Biochemist: Which surface does the binder cover? The target is a YceD family protein from Phenylobacterium sp., possibly just one domain of it.

Target sequence: MSDPWNRIVKLHEVSRGPLKLTLEAGGAERADIARRLDLESLSSFRAEIVAAPWLDGLELSGRFDATVEQICGVSLEPFEASVTGDIAVRIVPAGSAHAPPPEEGDLEFDADSPDAPDVIADDAVNIAEYLVEHLSLELDPFPRKPGVTFDYAPPTEGLSPFAALRKLVEPKA

Starting nanobody: EVQLVESGGGLVQAGGSLRLSCVASGITSLSIVMAWYRQPPGNERDWVATIMPRGGTYADSVKGRFTVSRDNAKNTLYLQMNSLEPEDTATYYCWDTFGDIWGQGTLVTVSS

Modelled complex:
Amino acid sequence: MSDPWNRIVKLHEVSRGPLKLTLEAGGAERADIARRLDLESLSSFRAEIVAAPWLDGLELSGRFDATVEQICGVSLEPFEASVTGDIAVRIVPAGSAHAPPPEEGDLEFDADSPDAPDVIADDAVNIAEYLVEHLSLELDPFPRKPGVTFDYAPPTEGLSPFAALRKLVEPKA
Amino acid sequence: EVQLVESGGGLVQAGGSLRLSCVASGITSLSIVMAWYRQPPGNERDWVATIMPRGGTYADSVKGRFTVSRDNAKNTLYLQMNSLEPEDTATYYCWDTFGDIWGQGTLVTVSS
């Protein structure tokens, strides 16, 4: 049974100052995240986050670390990697004077600045959802196990990586 | 070891100004989010101001009178307090949020 990772902060919770939050995904939550992110496994995912008042909303600031298992794109073996990253997200409620203007049709190239705050429909922020999104952005799209080298030769029947690996494992006589 | 040391407190007349400093040692830089709190005599510790990369946010009771700032080259957090009132009398503390480290406090007394 899937158990999505949630950590909700309401905007009013920061009205009297910043909140420091320590988050750690449990086993079922990590299994769900690993499946969603196409990881072999996620053995740890933790974060230190401060939610601080920012304008009529809040800002999430902090860092996370995770230990992931991926498949090496060269050796095709599973391997563990440490992934770390930062989070810095500004959030305002719908109707805020600080929200970006609504889109006016087809997007222009620079219509949405990287500094623009996220807009939420209610007063609740799910910090875990932002963490999962940021973990996804830090994953190496072409993972390689450290120290692995491979003398790749194109297969005679096309571009099959399996044929190249057979040359490494079963040298032709 | 990481330490925060506040300074700049003292006795001031109502309407006056003070600038508090909070100097960090044992780290290469302050956390990107730093805060000021104060504890009035006989009361709980109250939030005053928070500084984030884009600037400060403030409790309603100090908006327009207090300004938080930082000098990263000196590992120093500041609180400029203007138009002080007797209700601002408190021990003022700085907080390094991610390090979860508090300073020892500096006493500000505002006389009428």

Structural biologist: It covers a set of strands and their neighbouring loops, including target Arg16 to Lys20, Val50 to Pro53, Glu59 and Arg90. Numbering runs sequentially along each chain, with no antibody scheme. All structures and outcomes here are computed, and none has been tested experimentally.

Biochemist: Take the substitution Ile32Glu in CDR1, where the isoleucine has no steady contact with the target. How does that candidate fare?

Structural biologist: Predicted binding is improved, making it the running best. The glutamate has no steady contact either, so the contacts leave the gain unexplained.

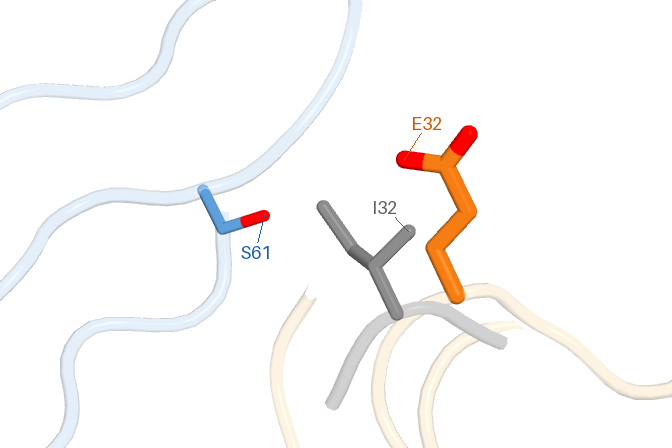
Ile32Glu near target Ser61, with the old side chain gray, the new one orange and target residues blue. Only one of the repeated predictions is pictured each time, with dashes for its possible hydrogen bonds; the text goes by what most predictions agree on, which may be fewer bonds.

Biochemist: In CDR3, Phe98 rests against target Glu48, Ile49, Val50 and Gly62, and its backbone hydrogen-bonds to target Lys20. What about Phe98Val?

Structural biologist: That reduces predicted binding. The hydrogen bond survives but the packing goes, probably because valine is too short to reach across the strands.

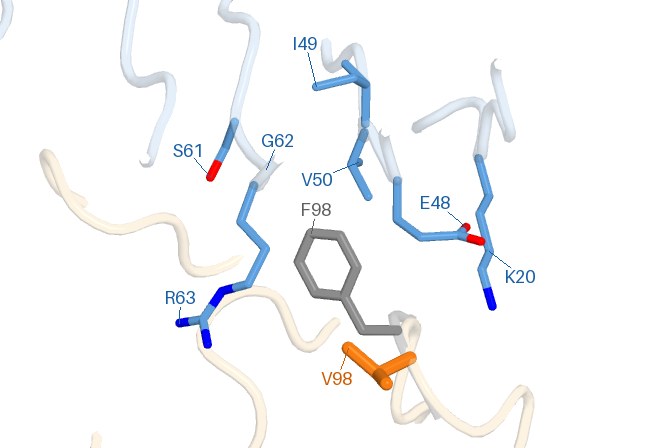
Phe98Val with target Lys20, Glu48, Ile49, Val50 and Gly62.

Biochemist: Val33, in CDR1, lies against target Val50. What does Val33Glu do?

Structural biologist: Predicted binding is sharply reduced, and the binder cannot be placed reliably. Pushing a charge against a hydrophobic side chain is likely costly.

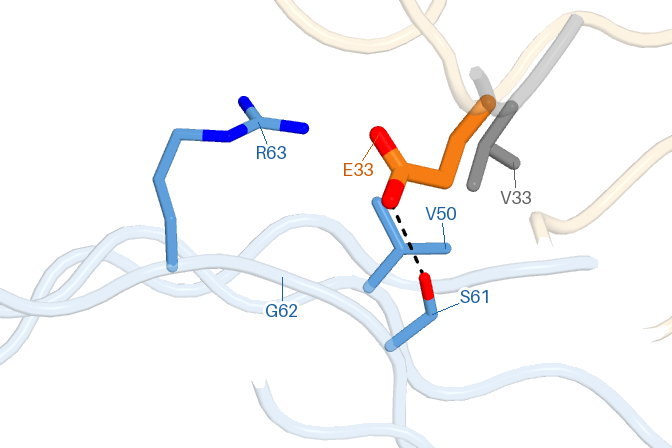
Val33Glu with target Val50, Ser61, Gly62 and Arg63.

Biochemist: And Thr50Pro/Thr97Met/Phe98Leu? Thr50 in CDR2 grazes target Pro18 and Ala52, Thr97 in CDR3 has a backbone hydrogen bond to target Lys20, and Phe98 lies across the strands.

Structural biologist: Together they reduce predicted binding. The proline makes no steady contact, while the methionine adds packing on target Pro18 and Val50. The leucine touches target Glu48, Gly62 and Arg63 but misses Ile49 and Val50. That loss may matter, though no single substitution can be blamed.

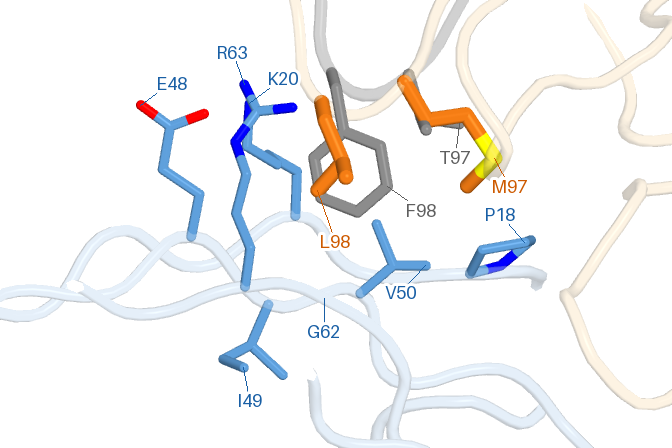
Phe98Leu and Thr97Met with target Pro18, Lys20, Val50 and Arg63.

Biochemist: Suppose that light touch on target Pro18 and Ala52 is altered by Thr50Trp alone.

Structural biologist: There is a large reduction in predicted binding, with no dependable placement of the binder. The position may simply lack room for an indole ring.

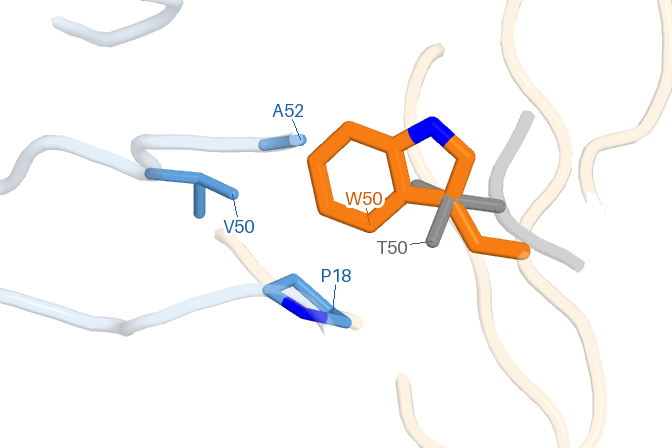
Thr50Trp with target Pro18, Val50 and Ala52.

Biochemist: How about Thr57Asp/Thr97Ile/Phe98Asp? Thr57 in CDR2 touches target Pro53 and Trp54 and hydrogen-bonds to that proline's backbone. Thr97 and Phe98 both bond to target Lys20, and Phe98 covers the strands.

Structural biologist: Predicted binding is reduced. Binder Asp57 still touches target Trp54 but bonds to the backbone of target Leu55 instead. The isoleucine packs on target Pro18, Lys20 and Val50, while binder Asp98 keeps only its backbone bond. Losing the ring is a plausible cause, but the effects are entangled.

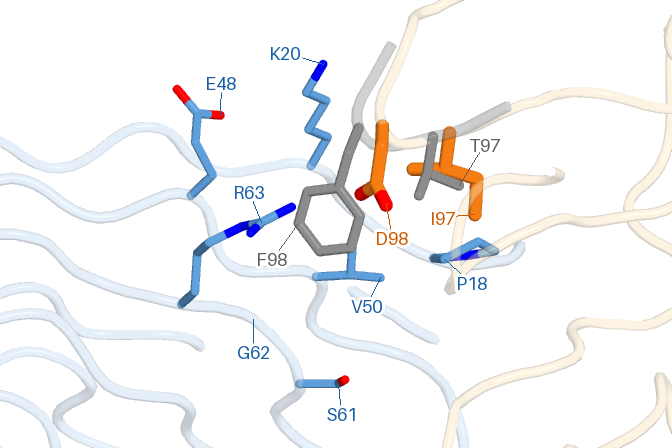
Phe98Asp and Thr97Ile with target Pro18, Lys20, Glu48 and Val50.

Biochemist: What happens with Phe98Gly, which removes the side chain covering target Glu48 to Val50 and Gly62?

Structural biologist: This candidate shows reduced predicted binding. The backbone bond to target Lys20 persists, and binder Pro53 settles against target Ser61, but apparently neither makes up for the ring.

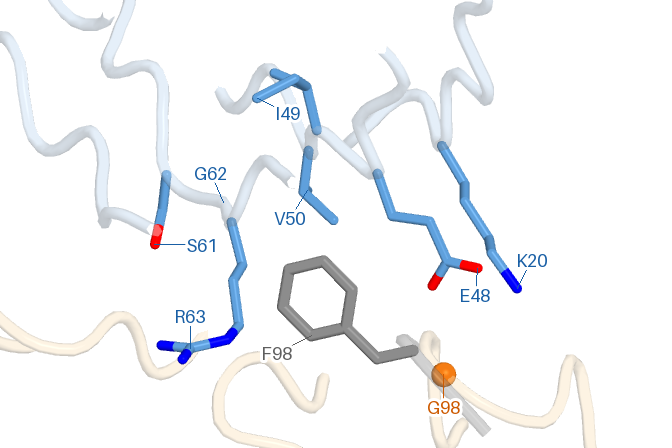
Phe98Gly with target Lys20, Glu48, Ile49, Val50 and Gly62.

Biochemist: Thr97 offers just its backbone bond to target Lys20. What of Thr97Asn?

Structural biologist: Predicted binding comes out reduced. Asparagine keeps the bond and leans on that lysine, and CDR2 picks up contacts. However, binder Phe98 loses its own bond to the lysine and its packing on target Glu48 and Ile49, so disturbing this neighbour may be the cost.

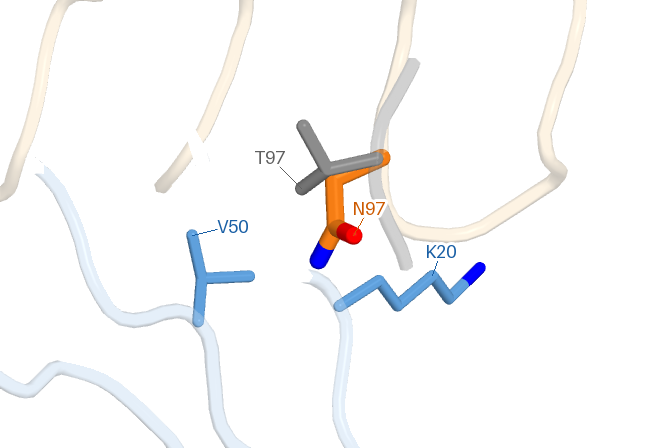
Thr97Asn with target Lys20 and Val50.

Biochemist: Consider Val33Ile/Pro53Ser/Arg54Tyr. Val33 touches target Val50, and in CDR2 the binder's Pro53 brushes target Ser61. Arg54 packs and hydrogen-bonds with target Ala88 and Arg90, despite sharing the latter's charge.

Structural biologist: The combination reduces predicted binding. The isoleucine also reaches target Ala52, the serine has no steady partner, and the tyrosine only packs on target Arg90. Among other shifts, binder Met52 leaves target Ala52 and Glu59, and binder Trp47 leaves target Pro53. CDR2 may be seated less well, though the cause isn't isolated.

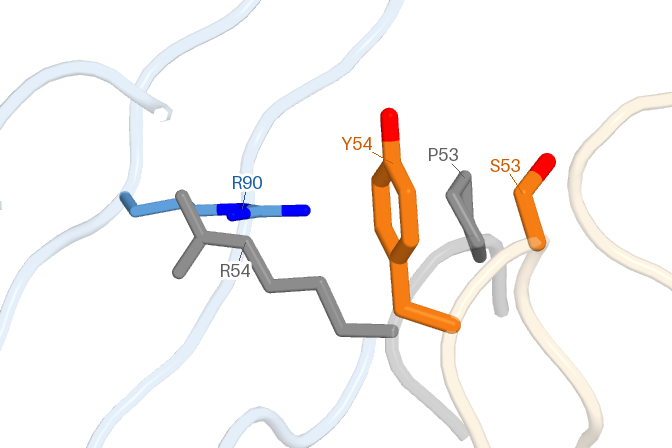
Arg54Tyr and Pro53Ser near target Arg90, with the old binder laid onto the new pose.

Biochemist: And Arg54Asn by itself, replacing the residue that holds target Ala88 and Arg90?

Structural biologist: Here predicted binding is reduced. Asparagine hydrogen-bonds to target Glu59 but loses both of those partners. Their loss seems to outweigh any relief from charge repulsion.

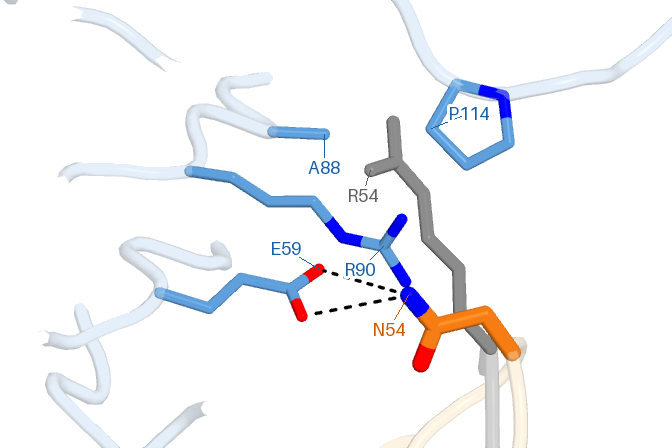
Arg54Asn with target Glu59, Ala88 and Arg90.

Biochemist: What does Thr57Asp do alone, given the threonine's contacts with target Pro53 and Trp54?

Structural biologist: It reduces predicted binding. Aspartate still touches the proline, but the hydrogen bond and the tryptophan contact disappear. Unlike a hydroxyl, a carboxylate cannot donate a hydrogen bond to a backbone carbonyl, which may explain it.

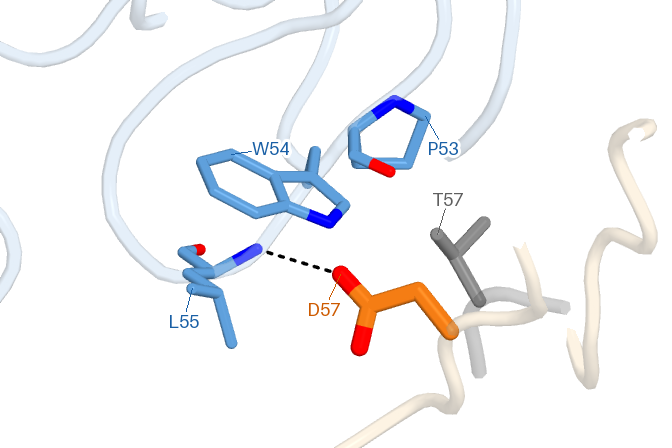
Thr57Asp with target Pro53, Trp54 and Leu55.

Biochemist: How does Arg54Leu fare, again at the contact with target Ala88 and Arg90?

Structural biologist: Against the running best, predicted binding is reduced. Leucine packs on target Glu59, Ala88, Val89 and Arg90, with backbone bonds to Glu59 and Arg90. The hydrogen bond to target Ala88 goes, but the contacts give no clear explanation.

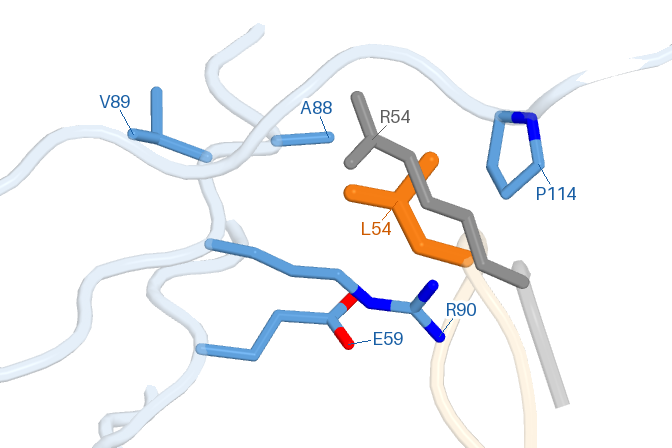
Arg54Leu with target Glu59, Ala88, Val89 and Arg90.

Biochemist: Asp100 in CDR3 only skims target Lys20. What about Asp100Ser?

Structural biologist: Predicted binding is greatly reduced, and serine has no steady target contact. So slight a touch hardly accounts for that. The aspartate might attract the lysine from a distance or help shape CDR3.

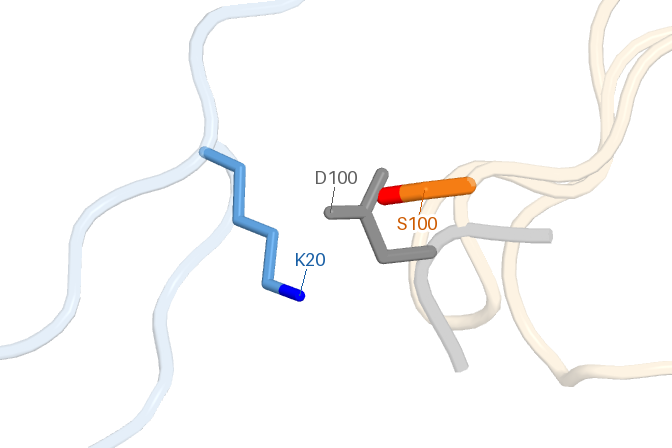
Asp100Ser with target Lys20.

Biochemist: And Thr97Ile alone, where the threonine has its backbone bond to target Lys20?

Structural biologist: This improves predicted binding and joins Ile32Glu in the running best. Isoleucine packs on target Pro18, Lys20 and Val50, although the backbone bond goes and binder Phe98 slips off target Gly62. Burying nonpolar surface probably more than compensates. Its earlier appearance with two aspartates shows how a combination can mask a useful substitution.

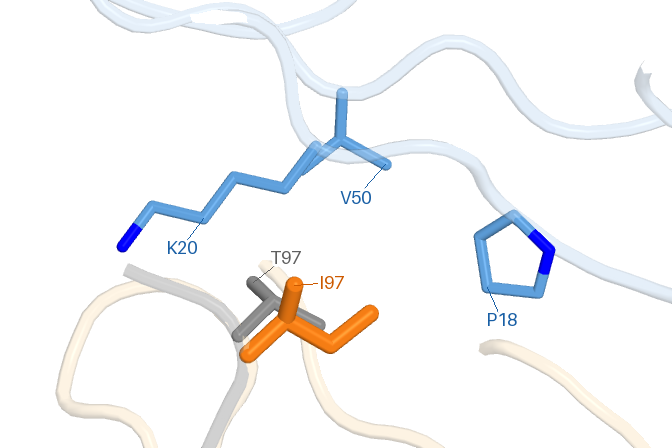
Thr97Ile with target Pro18, Lys20 and Val50.

Biochemist: What about Arg54Leu/Gly56Lys/Thr57Ser? Arg54 now contacts target Arg90 and forms a salt bridge with target Asp115. Gly56 has no steady partner, and Thr57 holds target Pro53 and Trp54.

Structural biologist: Predicted binding is improved, and all three carry forward. The leucine gives up the salt bridge but packs on target Glu59 and Ala88 to Arg90, and the backbones of binder Leu54 and Gly55 both bond to Glu59. The lysine brushes target Trp54, the serine keeps the bond to target Pro53, and binder Phe98 regains target Gly62. Since Arg54Leu alone reduced predicted binding, the gain seems to depend on its companions or on binder Ile97.

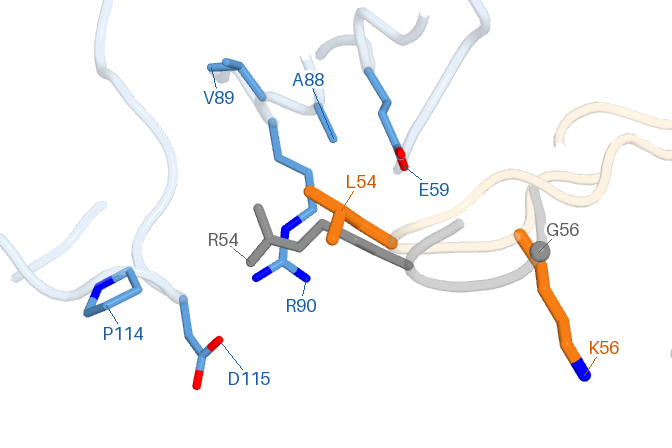
Arg54Leu and Gly56Lys with target Glu59, Ala88, Val89, Arg90 and Asp115.

Biochemist: With Leu54 lying against target Glu59 and Ala88 to Arg90, what does Leu54Asp do?

Structural biologist: The result is reduced predicted binding. The packing vanishes, along with both backbone bonds to target Glu59. Aspartate sits close to that glutamate, so repulsion probably dislodges the loop.

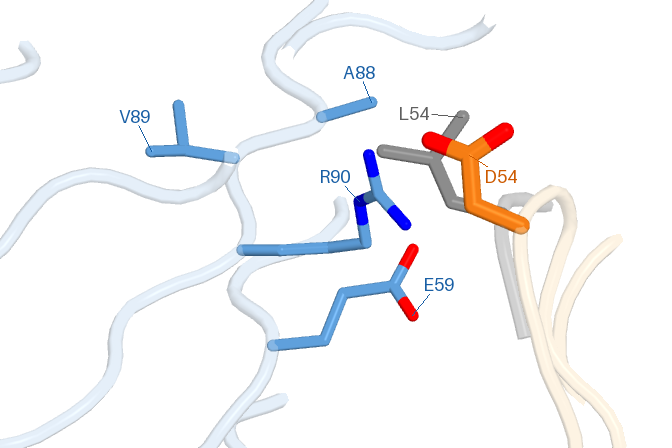
Leu54Asp with target Glu59, Ala88, Val89 and Arg90.

Biochemist: And Pro53Ala/Ser57Gln/Phe98Trp? The binder's Pro53 rests on target Ser61, Ser57 bonds to target Pro53, and Phe98 covers target Glu48 to Val50 and Gly62.

Structural biologist: For this candidate, predicted binding is reduced. Tryptophan keeps the ring's contacts and adds target Ser61, but alanine makes only glancing ones. Glutamine touches target Pro53 and Trp54 without the hydrogen bond, and binder Gly55 loses its bond to target Glu59. A looser CDR2 may be responsible, so tryptophan itself cannot be judged.

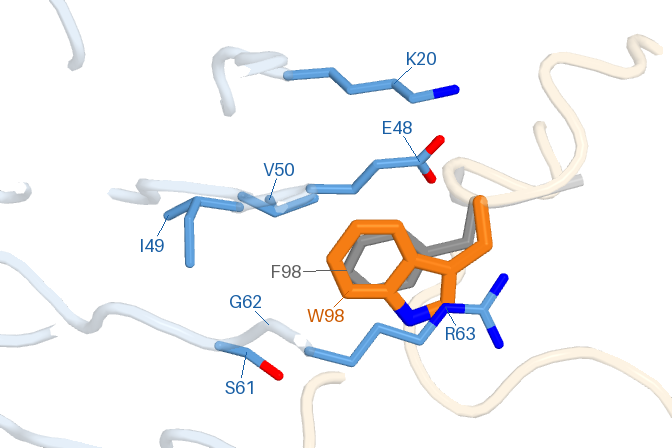
Phe98Trp with target Lys20, Glu48, Val50, Ser61 and Gly62.

Biochemist: Which design is best overall?

Structural biologist: It is Ile32Glu/Arg54Leu/Gly56Lys/Thr57Ser/Thr97Ile. Its predicted binding is greatly improved over the start, and its interface is modelled with confidence.

Final sequence: EVQLVESGGGLVQAGGSLRLSCVASGITSLSEVMAWYRQPPGNERDWVATIMPLGKSYADSVKGRFTVSRDNAKNTLYLQMNSLEPEDTATYYCWDIFGDIWGQGTLVTVSS

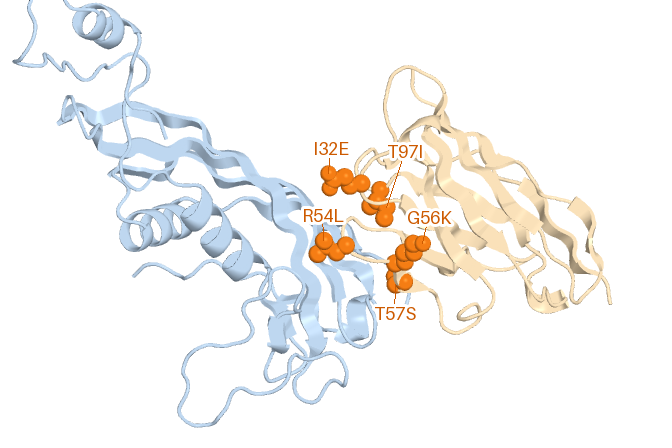
The whole final complex, with the target pale blue, the binder pale orange and side chains that differ from the start as orange spheres.

Biochemist: So what does this target want from a binder?

Structural biologist: The predictions favor hydrophobic cover around target Val50, supplied by binder Val33, Ile97 and the aromatic ring of Phe98. Framework Trp47 lies along target Arg16 to Pro18 and Pro53. In CDR2, binder Met52 and Pro53 pack on the strands, and a small hydroxyl side chain at 57 bonds to the target's Pro53 backbone. Leucine at 54 suits target Glu59 and Ala88 to Arg90, though it is favored only alongside the other retained substitutions. Binder Glu32 and Asp100 are worth keeping despite making little or no contact.

The predictions argue against acidic residues at binder positions 33, 54 and 57, a bulky ring at 50, asparagine at 54 or 97, and a small side chain at 98.